Scientist: A glutamate on a helix of our target, a putative bacterial pterin-4-alpha-carbinolamine dehydratase, sits amid other acidic residues and pairs with an arginine of our antibody Fv.

The target is: MSNLSDKKCIPCHDKSIRPLSSDKVSELLTEVRGWSIVPGGQKIEKQWIVKDFVTAVKFLNEITDVAEEEGHHPDILIENFNHVKVMFYTHNVGGLTENDFIMAAKVDKLFLWNR

The starting Fv is: VH: EVQLQESGPSLVKPSQTLSLTCSVTGDSVSLVALSWIRKFPGNKLEYMGYILYSGSTYYHPSLKSRISITRDTSKNQHYLQLSSVTTEDTATYYCANFRGIYWGEGTLVTVSA VL: DIVLTQSPATLSVTPGDSVSLSCRASQSIIFFLHWYQQKSHESPRLLIKYADILESGIPSRFSGSGSGTDFTLSINSVETEDFGMYFCQQKFSDPRTFGGGTKLEIK

Computed backbone of the complex, before any changes:
């Protein structure tokens, strides 16, 4: 059983990186609970409702630290003061790669361990 | 598991350039964002600077005319250069990942005539 | 530069005591305050991030609190392995800065 959160992202400028097949996307989605495909099929997203705005901003900062270290960055939205939405996609391939799911797993782990 | 190790000379003469290497080993290949910290005699810590994933650097203002932080991602190595050293630069030098979770063992550099 | 003032400089305690270490910032850093432990002959170890978030793998007897300018690291029932130096560090503004440290020692 492979744990996605323990894996390292492949640099996004690596020419060998390719979009995942829909079968592989479906498989990896089973490993990241609560993430869903955005309509259009090229991104995944998850939303959390947290205690307050300060908690949302702390979570955003924790995600920033992981994303900077891994070199794979999300779209992040805080709305309605305590709703945090995170989206991943691999920009230079115009779709989803294993990196997007690795990052999703790492973000999930941040929320579980620090709450 | 990620491991960081500082290497370089333990003795440097005043006015010379201190050059250190941080080697990154283990299961990780992507520690491209990294920081340098030093600890002076008397337990005072100074955050010297960092390099981000993009290659952008930040340097402590007191060091900005003398410091260079660079990296070679193909070798998993990061480099610190500090020019025109004085005895006040005597310290234990650490590299640490940007998150501050993994630290090298530290290397004592003494600046002495 | 943002100055972090830690107090007390030295805290002598018996294992089993509960203690609090103070870190005060020269201006508001909101919650961008981390706590590190450094034992003799070891590298610093991250304990608490963003004032009150426990780093993975750190014992639950450690906790952090505070915001703005006043921050506290608490150790509930000090164990023998907890003796050493404790540093706060701010990440609000560059240059990032450390406090002067508090030495936790056995009495």
């Amino acid at each position: 059983m492979s744990n996605l959160s323990d894996k390292k992202c492949i640099p996004c400028h690596d020419k060998s990186i390719r979009p995942l097949s829909s079968d592989k996307v479906s498989e990896l989605l089973t490993e990241v609970r609560g993430w869903s495909i955005v309509p259009g099929g090229q991104k995944i997203e998850k939303q959390w409702i947290v205690k307050d705005f300060v908690t949302a901003v702390k979570f955003l900062n924790e995600i920033t630290d992981v994303a900077e270290e891994e070199g794979h960055h999300p779209d992040i939205l805080i709305e309605n003061f305590n709703h945090v939405k995170v989206m991943f996609y691999t920009h230079n391939v115009g779709g989803l790669t294993e990196n997007d799911f690795i990052m999703a797993a790492k973000v999930d782990k941040l929320f579980l361990w620090n709450r | 598991e990620v491991q960081l190790q500082e290497s370089g000379p333990s003795l440097v003469k005043p006015s010379q350039t201190l050059s250190l290497t941080c080697s990154v080993t283990g299961d990780s290949v992507s520690l491209v964002a990294l920081s340098w910290i030093r600890k002076f005699p008397g337990n005072k810590l100074e955050y010297m600077g960092y390099i981000l994933y993009s290659g952008s650097t930040y340097y402590h203002p007191s060091l900005k005319s003398r410091i260079s932080i660079t990296r070679d991602t193909s070798k998993n190595q990061h480099y610190l250069q500090l020019s025109s050293v004085t005895t006040e630069d005597t310290a234990t030098y650490y590299c640490a990942n940007f998150r501050g979770i993994y630290w090298g063992e530290g290397t004592l550099v003494t600046v002495s005539a | 530069d943002i100055v972090l003032t830690q107090s007390p400089a030295t805290l002598s305690v018996t294992p089993g005591d509960s203690v609090s270490l103070s870190c005060r910032a020269s201006q508001s850093i909101i919650f961008f305050l981390h706590w590190y432990q450094q034992k003799s002959h070891e590298s610093p170890r991250l304990l608490i991030k963003y004032a009150d978030i426990l780093e993975s793998g750190i014992p639950s007897r450690f906790s952090g609190s505070g915001s703005g300018t006043d921050f506290t690291l608490s150790i509930n029932s000090v164990e023998t392995e907890d003796f050493g130096m404790y540093f706060c560090q701010q990440k609000f503004s560059d240059p990032r800065t450390f406090g002067g440290g508090t030495k936790l020692e056995i009495k």

Numbering is sequential along each chain. H: and L: mark the heavy and light chains, and target residues have no prefix.

Colleague: Every structure and binding effect we discuss is computed, not measured in a laboratory.

Scientist: What does H:S30T/H:F98Y do?

Colleague: H:S30 grazes K8 and E69, and H:F98 rests against E68. The mutant is expected to be a stronger binder and becomes the working design. H:Y98 lies against E69 and makes a backbone hydrogen bond to it, while H:T30 stays peripheral. That bond may outweigh contacts lost at H:L31, H:L52 and H:Y53, but neither change is isolated.

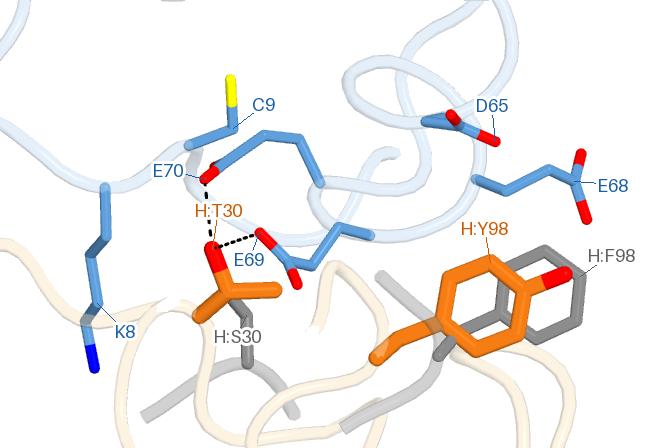
H:S30T/H:F98Y near K8, E68 and E69, with old side chains gray, new ones orange and target residues blue. Only one of the repeated predictions is pictured each time, with dashes for its possible hydrogen bonds; the discussion ignores those that don't recur across predictions.

Scientist: And H:S28F/H:Y53F/L:F32S?

Colleague: H:S28 hydrogen-bonds to the backbone of D6 and K7, H:Y53 meets E68, G71 and H73, and L:F32 covers N61. By the model, this mutant is less likely to bind, so it is dropped. H:F53 stays engaged, but H:F28 and L:S32 have no lasting contacts, which probably explains the decline.

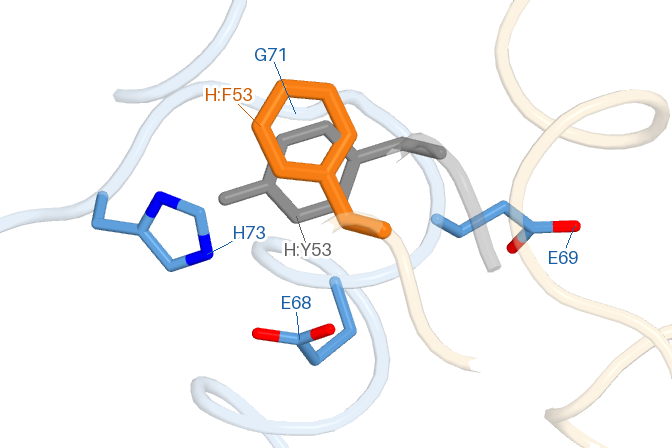
H:Y53F beside E68, G71 and H73.

Scientist: How about H:V32S/L:Y50F?

Colleague: H:V32 skims E69. L:Y50 lies across K58, N61 and E62, with a backbone hydrogen bond to K58 and a hydrogen bond to D65. A weaker binder is expected, and the working design stands. L:F50 keeps the packing but neither bond, suggesting that the tyrosine hydroxyl matters. H:S32 still only skims E69.

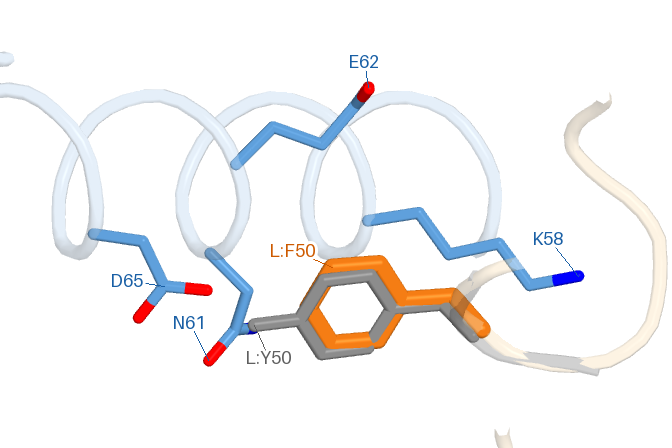
L:Y50F with K58, N61, E62 and D65.

Scientist: What comes of H:V29P/H:V32S/H:Y53N?

Colleague: The valines brush K8 and E69 respectively, and H:Y53 leans on E68, G71 and H73. This mutant is more likely to bind, by the model, and is carried forward. H:N53 nestles against E70 and G71 and hydrogen-bonds to the E70 backbone, while H:P29 and H:S32 touch little. A small amide may suit this exposed backbone, though the proline could also help by stiffening its loop.

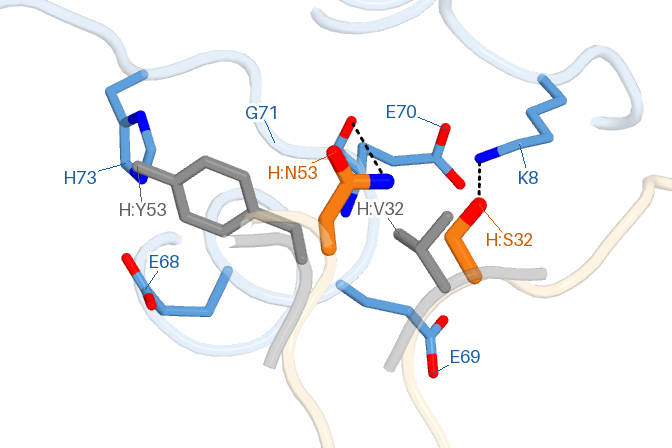
H:Y53N/H:V32S near K8, E69, E70 and G71.

Scientist: And H:L52R/L:Y50I?

Colleague: H:L52 just reaches E68, and L:Y50 spans the helix from K58 to D65. The mutant is expected to be a much weaker binder and is discarded. H:R52 finds no stable partner despite the nearby acids. L:I50 loses N61 and the tyrosine's hydrogen bonds, a plausible cost.

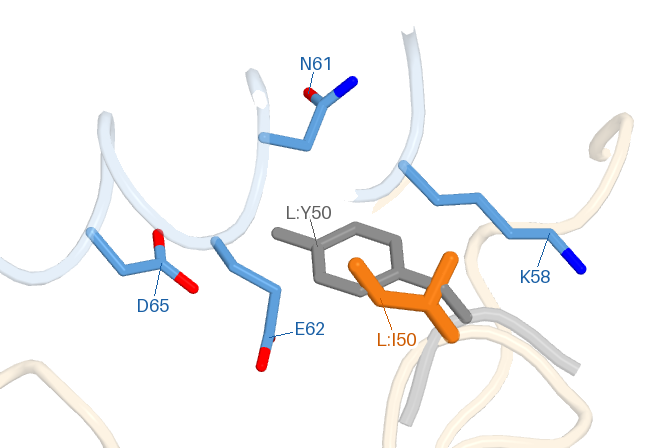
L:Y50I beside K58, N61, E62 and D65.

Scientist: What about H:Y98H/L:F32L?

Colleague: H:Y98 has its backbone bond to E69, and L:F32 sits against N61. Binding is far less likely, by the model, so neither change stays. Both replacements make only glancing contact, and the backbone bond between L:Y50 and K58 disappears too. The larger rings may fill these spaces better.

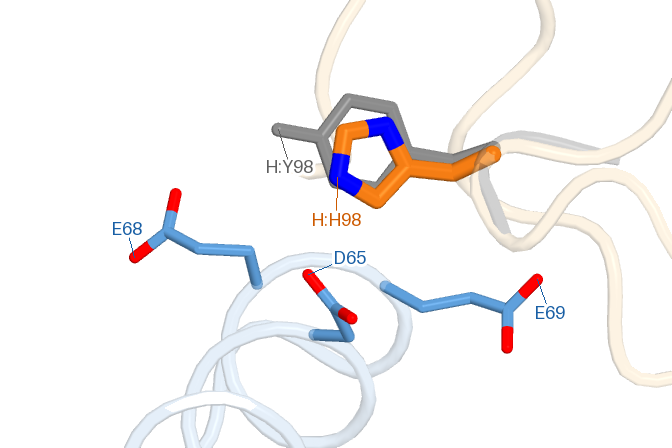
H:Y98H near D65, E68 and E69.

Scientist: How does H:T30S/H:N97Q/L:Y50F fare?

Colleague: H:T30 rests on K8, H:N97 hydrogen-bonds to E69, and L:Y50 to D65. It is expected to be a weaker binder and is set aside. H:Q97 keeps the E69 bond, but H:S30 touches only lightly and H:Y98 loses its backbone bond. L:F50 again lacks the D65 bond, which may contribute.

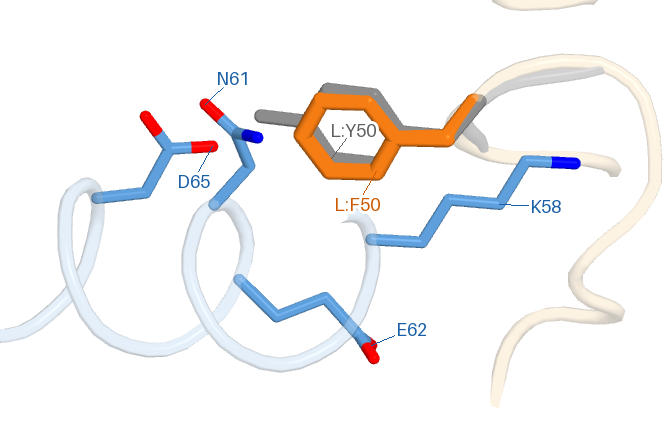
L:Y50F among K58, N61, E62 and D65.

Scientist: And H:T30Y/H:L52R/L:Y50N?

Colleague: H:T30 contacts K8, H:L52 grazes E68, and L:Y50 lies along the helix. The model makes this mutant much less likely to bind, leaving the working design unchanged. None of the new side chains engages firmly, and H:N53 loses its E70 bond. Asparagine seems too short to stand in for L:Y50.

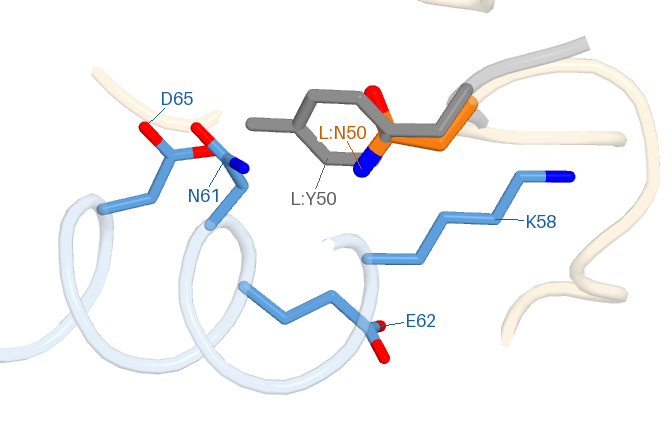
L:Y50N with K58, N61, E62 and D65.

Scientist: What happens with H:R99H/L:F31E/L:Y50S?

Colleague: H:R99 lies over D65 and V66 and forms a salt bridge with E69. L:F31 covers V54, V57 and K58, next to the stretch under L:Y50. A far weaker binder is expected, so these changes are dropped. No reliable pose emerges, leaving the new contacts unknown. Removing a charge pair and both rings probably strips away too much.

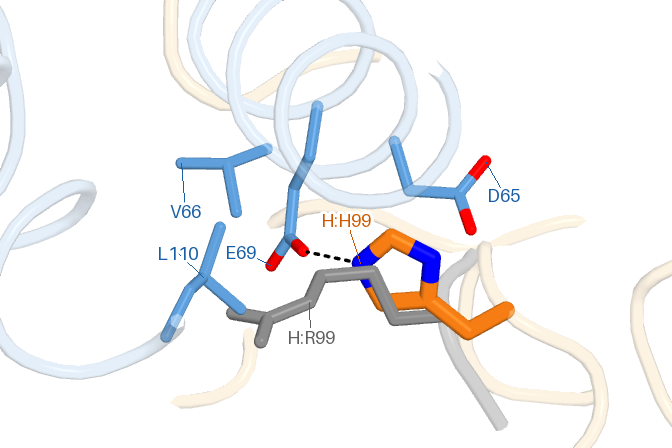
H:R99H near D65, V66, E69 and L110.

Scientist: And H:T30S/H:L31I/H:N97Q?

Colleague: H:T30 leans on K8, H:L31 brushes E69, and H:N97 hydrogen-bonds to E69. This mutant is expected to be a much stronger binder and becomes the working design. H:S30 bonds backbone to backbone with D6, H:S32 hydrogen-bonds to E70, and H:N53 to the C9 backbone. H:Q97 retains its E69 bond, although H:Y98 loses its own. Since H:I31 only grazes K8, the gain may come from a resettled loop. H:T30S/H:N97Q fares poorly alongside L:Y50F, so context appears to matter.

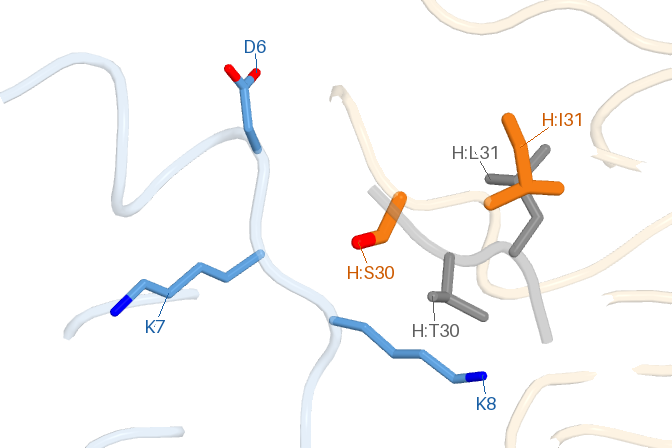
H:T30S/H:L31I near D6, K7 and K8, with the old binder overlaid on the new pose.

Scientist: What does L:F32L/L:Y50H do?

Colleague: Both original rings meet N61, and L:Y50 also engages K58, E62 and D65. By the model, the mutant is less likely to bind, and it is not kept. L:L32 still contacts N61, but L:H50 retains only that residue, and L:F31 leaves V54. Reduced coverage of the helix is the likely cause.

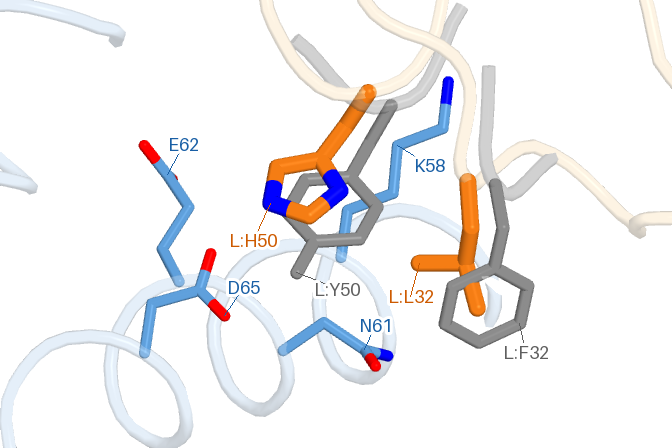
L:Y50H/L:F32L beside K58, N61, E62 and D65.

Scientist: How about H:N53F/L:F31I/L:I53Y?

Colleague: H:N53 bonds to the backbone of C9, E69 and E70, L:F31 covers the V54 and V57 patch, and L:I53 meets K58 and E62. The expectation is a much weaker binder, so the working design stays. The pose is too uncertain for contacts to explain this, though phenylalanine cannot supply an amide's hydrogen bonds.

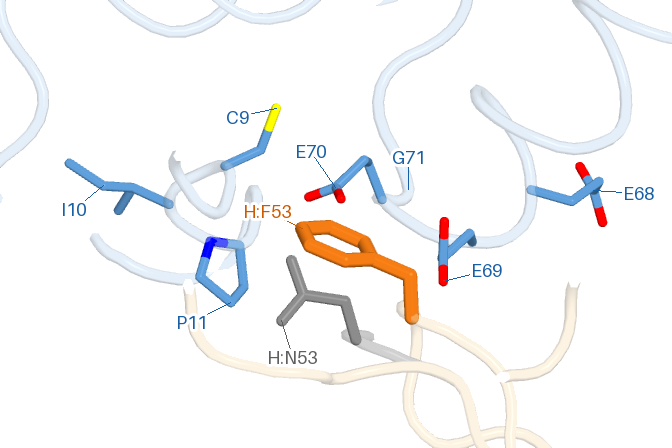
H:N53F near C9, E69 and E70, with the mutant overlaid on the earlier pose.

Scientist: And H:N53W/L:F32H/L:Y50N?

Colleague: H:N53 links C9 and E70, while L:F32 and L:Y50 share N61. This mutant is far less likely to bind, by the model, and is discarded. H:W53 engages E68, G71 and H73 instead, the light-chain replacements hardly reach the helix, and the first heavy-chain loop releases D6. Losses on both chains probably add up.

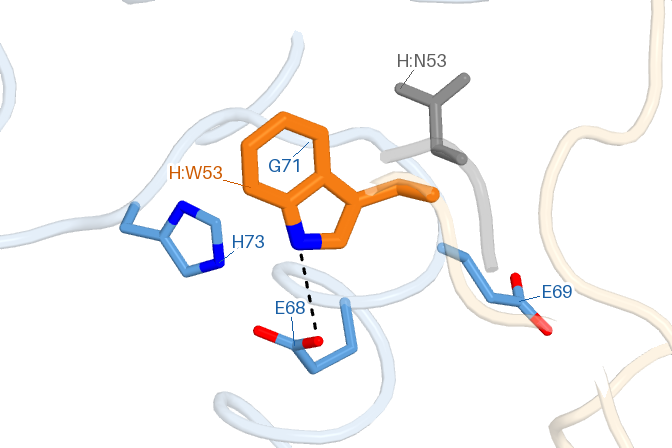
H:N53W near E68, G71 and H73, with the old binder overlaid on the new pose.

Scientist: What about H:P29T/H:S32P/H:N53Y?

Colleague: H:P29 rests on D6, while H:S32 and H:N53 hydrogen-bond to E70. A much weaker binder is expected, and nothing carries forward. H:Y53 touches E70 and G71 without hydrogen bonds, H:T29 and H:P32 make faint contact, and the hold on D6 goes. The polar network appears to unravel.

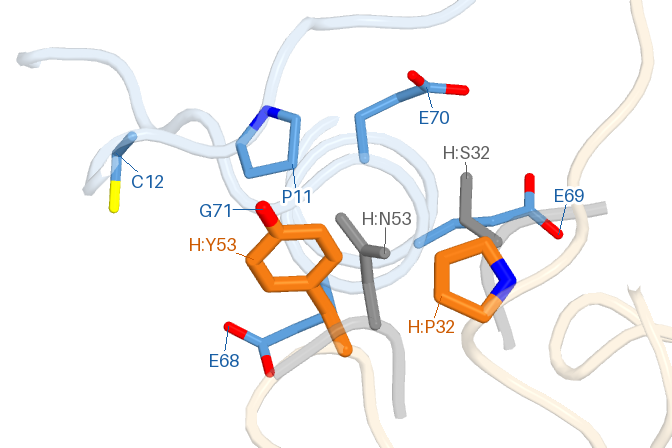
H:N53Y/H:S32P near E69, E70 and G71, with the old binder overlaid on the new pose.

Scientist: How does H:R99Y/L:D52E/L:S56G fare?

Colleague: H:R99 forms a salt bridge with E69, L:D52 forms one with K58, and L:S56 skims W113. By the model, binding is much less likely, so the working design holds. L:E52 preserves its bridge and L:G56 remains marginal. H:Y99 lies against D65 and E68, the pose shifts, and the D6 contacts vanish. Losing the positive charge is a plausible cause.

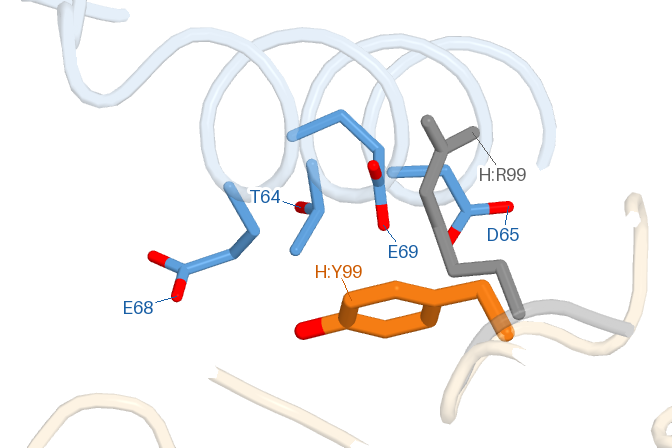
H:R99Y near D65, E68 and E69, with the old binder overlaid on the new pose.

Scientist: And H:Y98A/L:D52E/L:S56I?

Colleague: H:Y98 presses against E69, L:D52 pairs with K58, and L:S56 grazes W113. The mutant is expected to be a far weaker binder and is dropped. L:I56 settles against K109 and W113, and L:E52 keeps the bridge, but H:A98 loses touch, and the bonds from H:S30 and H:S32 break. The tyrosine may brace the heavy-chain interface in a way that new edge contacts cannot replace.

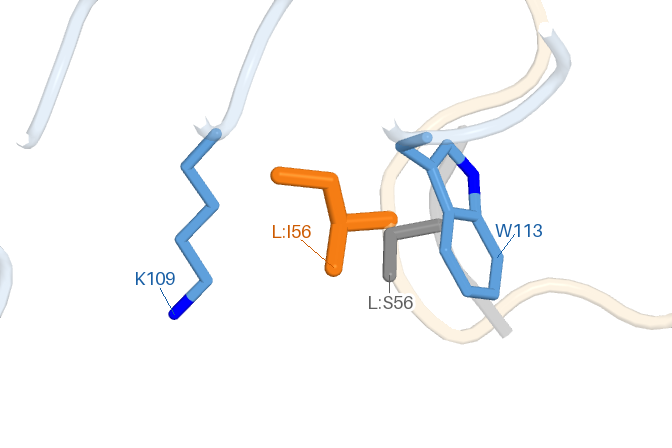
L:S56I beside K109 and W113.

Scientist: Which design is best overall?

Colleague: The one carrying H:V29P/H:L31I/H:V32S/H:Y53N/H:N97Q/H:F98Y, with H:S30 restored and the light chain unchanged. It is expected to be a much stronger binder than the start, and its interface is predicted with confidence.

Its sequence is: VH: EVQLQESGPSLVKPSQTLSLTCSVTGDSPSISALSWIRKFPGNKLEYMGYILNSGSTYYHPSLKSRISITRDTSKNQHYLQLSSVTTEDTATYYCAQYRGIYWGEGTLVTVSA VL: DIVLTQSPATLSVTPGDSVSLSCRASQSIIFFLHWYQQKSHESPRLLIKYADILESGIPSRFSGSGSGTDFTLSINSVETEDFGMYFCQQKFSDPRTFGGGTKLEIK

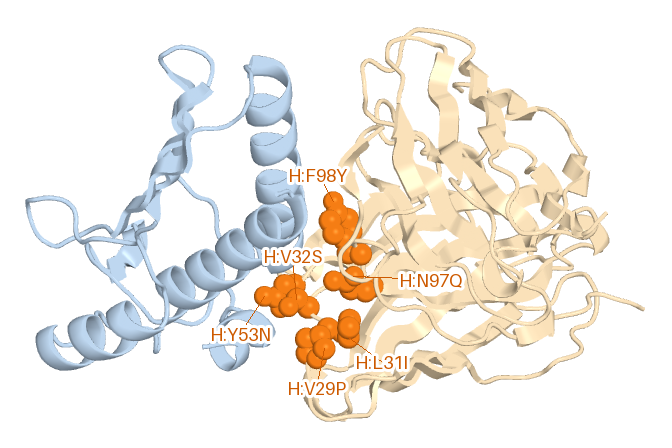
The whole final complex, with the target pale blue, the binder pale orange and side chains that differ from the start as orange spheres.

Scientist: So what does this target want from a binder?

Colleague: Because the changes come in groups, individual roles are inferences. The predictions favor complementary charges along the helix: H:R99 at E69, L:K91 at D65, L:K49 at E62 and L:D52 at K58, though the binder's lysines are never varied. They also favor aromatic cover from L:F31, L:F32, H:Y98 and especially L:Y50, which combines broad packing with a hydrogen bond to D65. Around D6, C9 and E70, they prefer small polar residues, namely H:S28, H:S30, H:S32 and H:N53, with the H:Q97 amide serving E69.

They disfavor bulky rings in place of H:S28 or H:N53, shrinking the aromatic side chains, removing the L:Y50 hydroxyl or the H:R99 charge, and adding an arginine that finds no partner, as with H:L52R.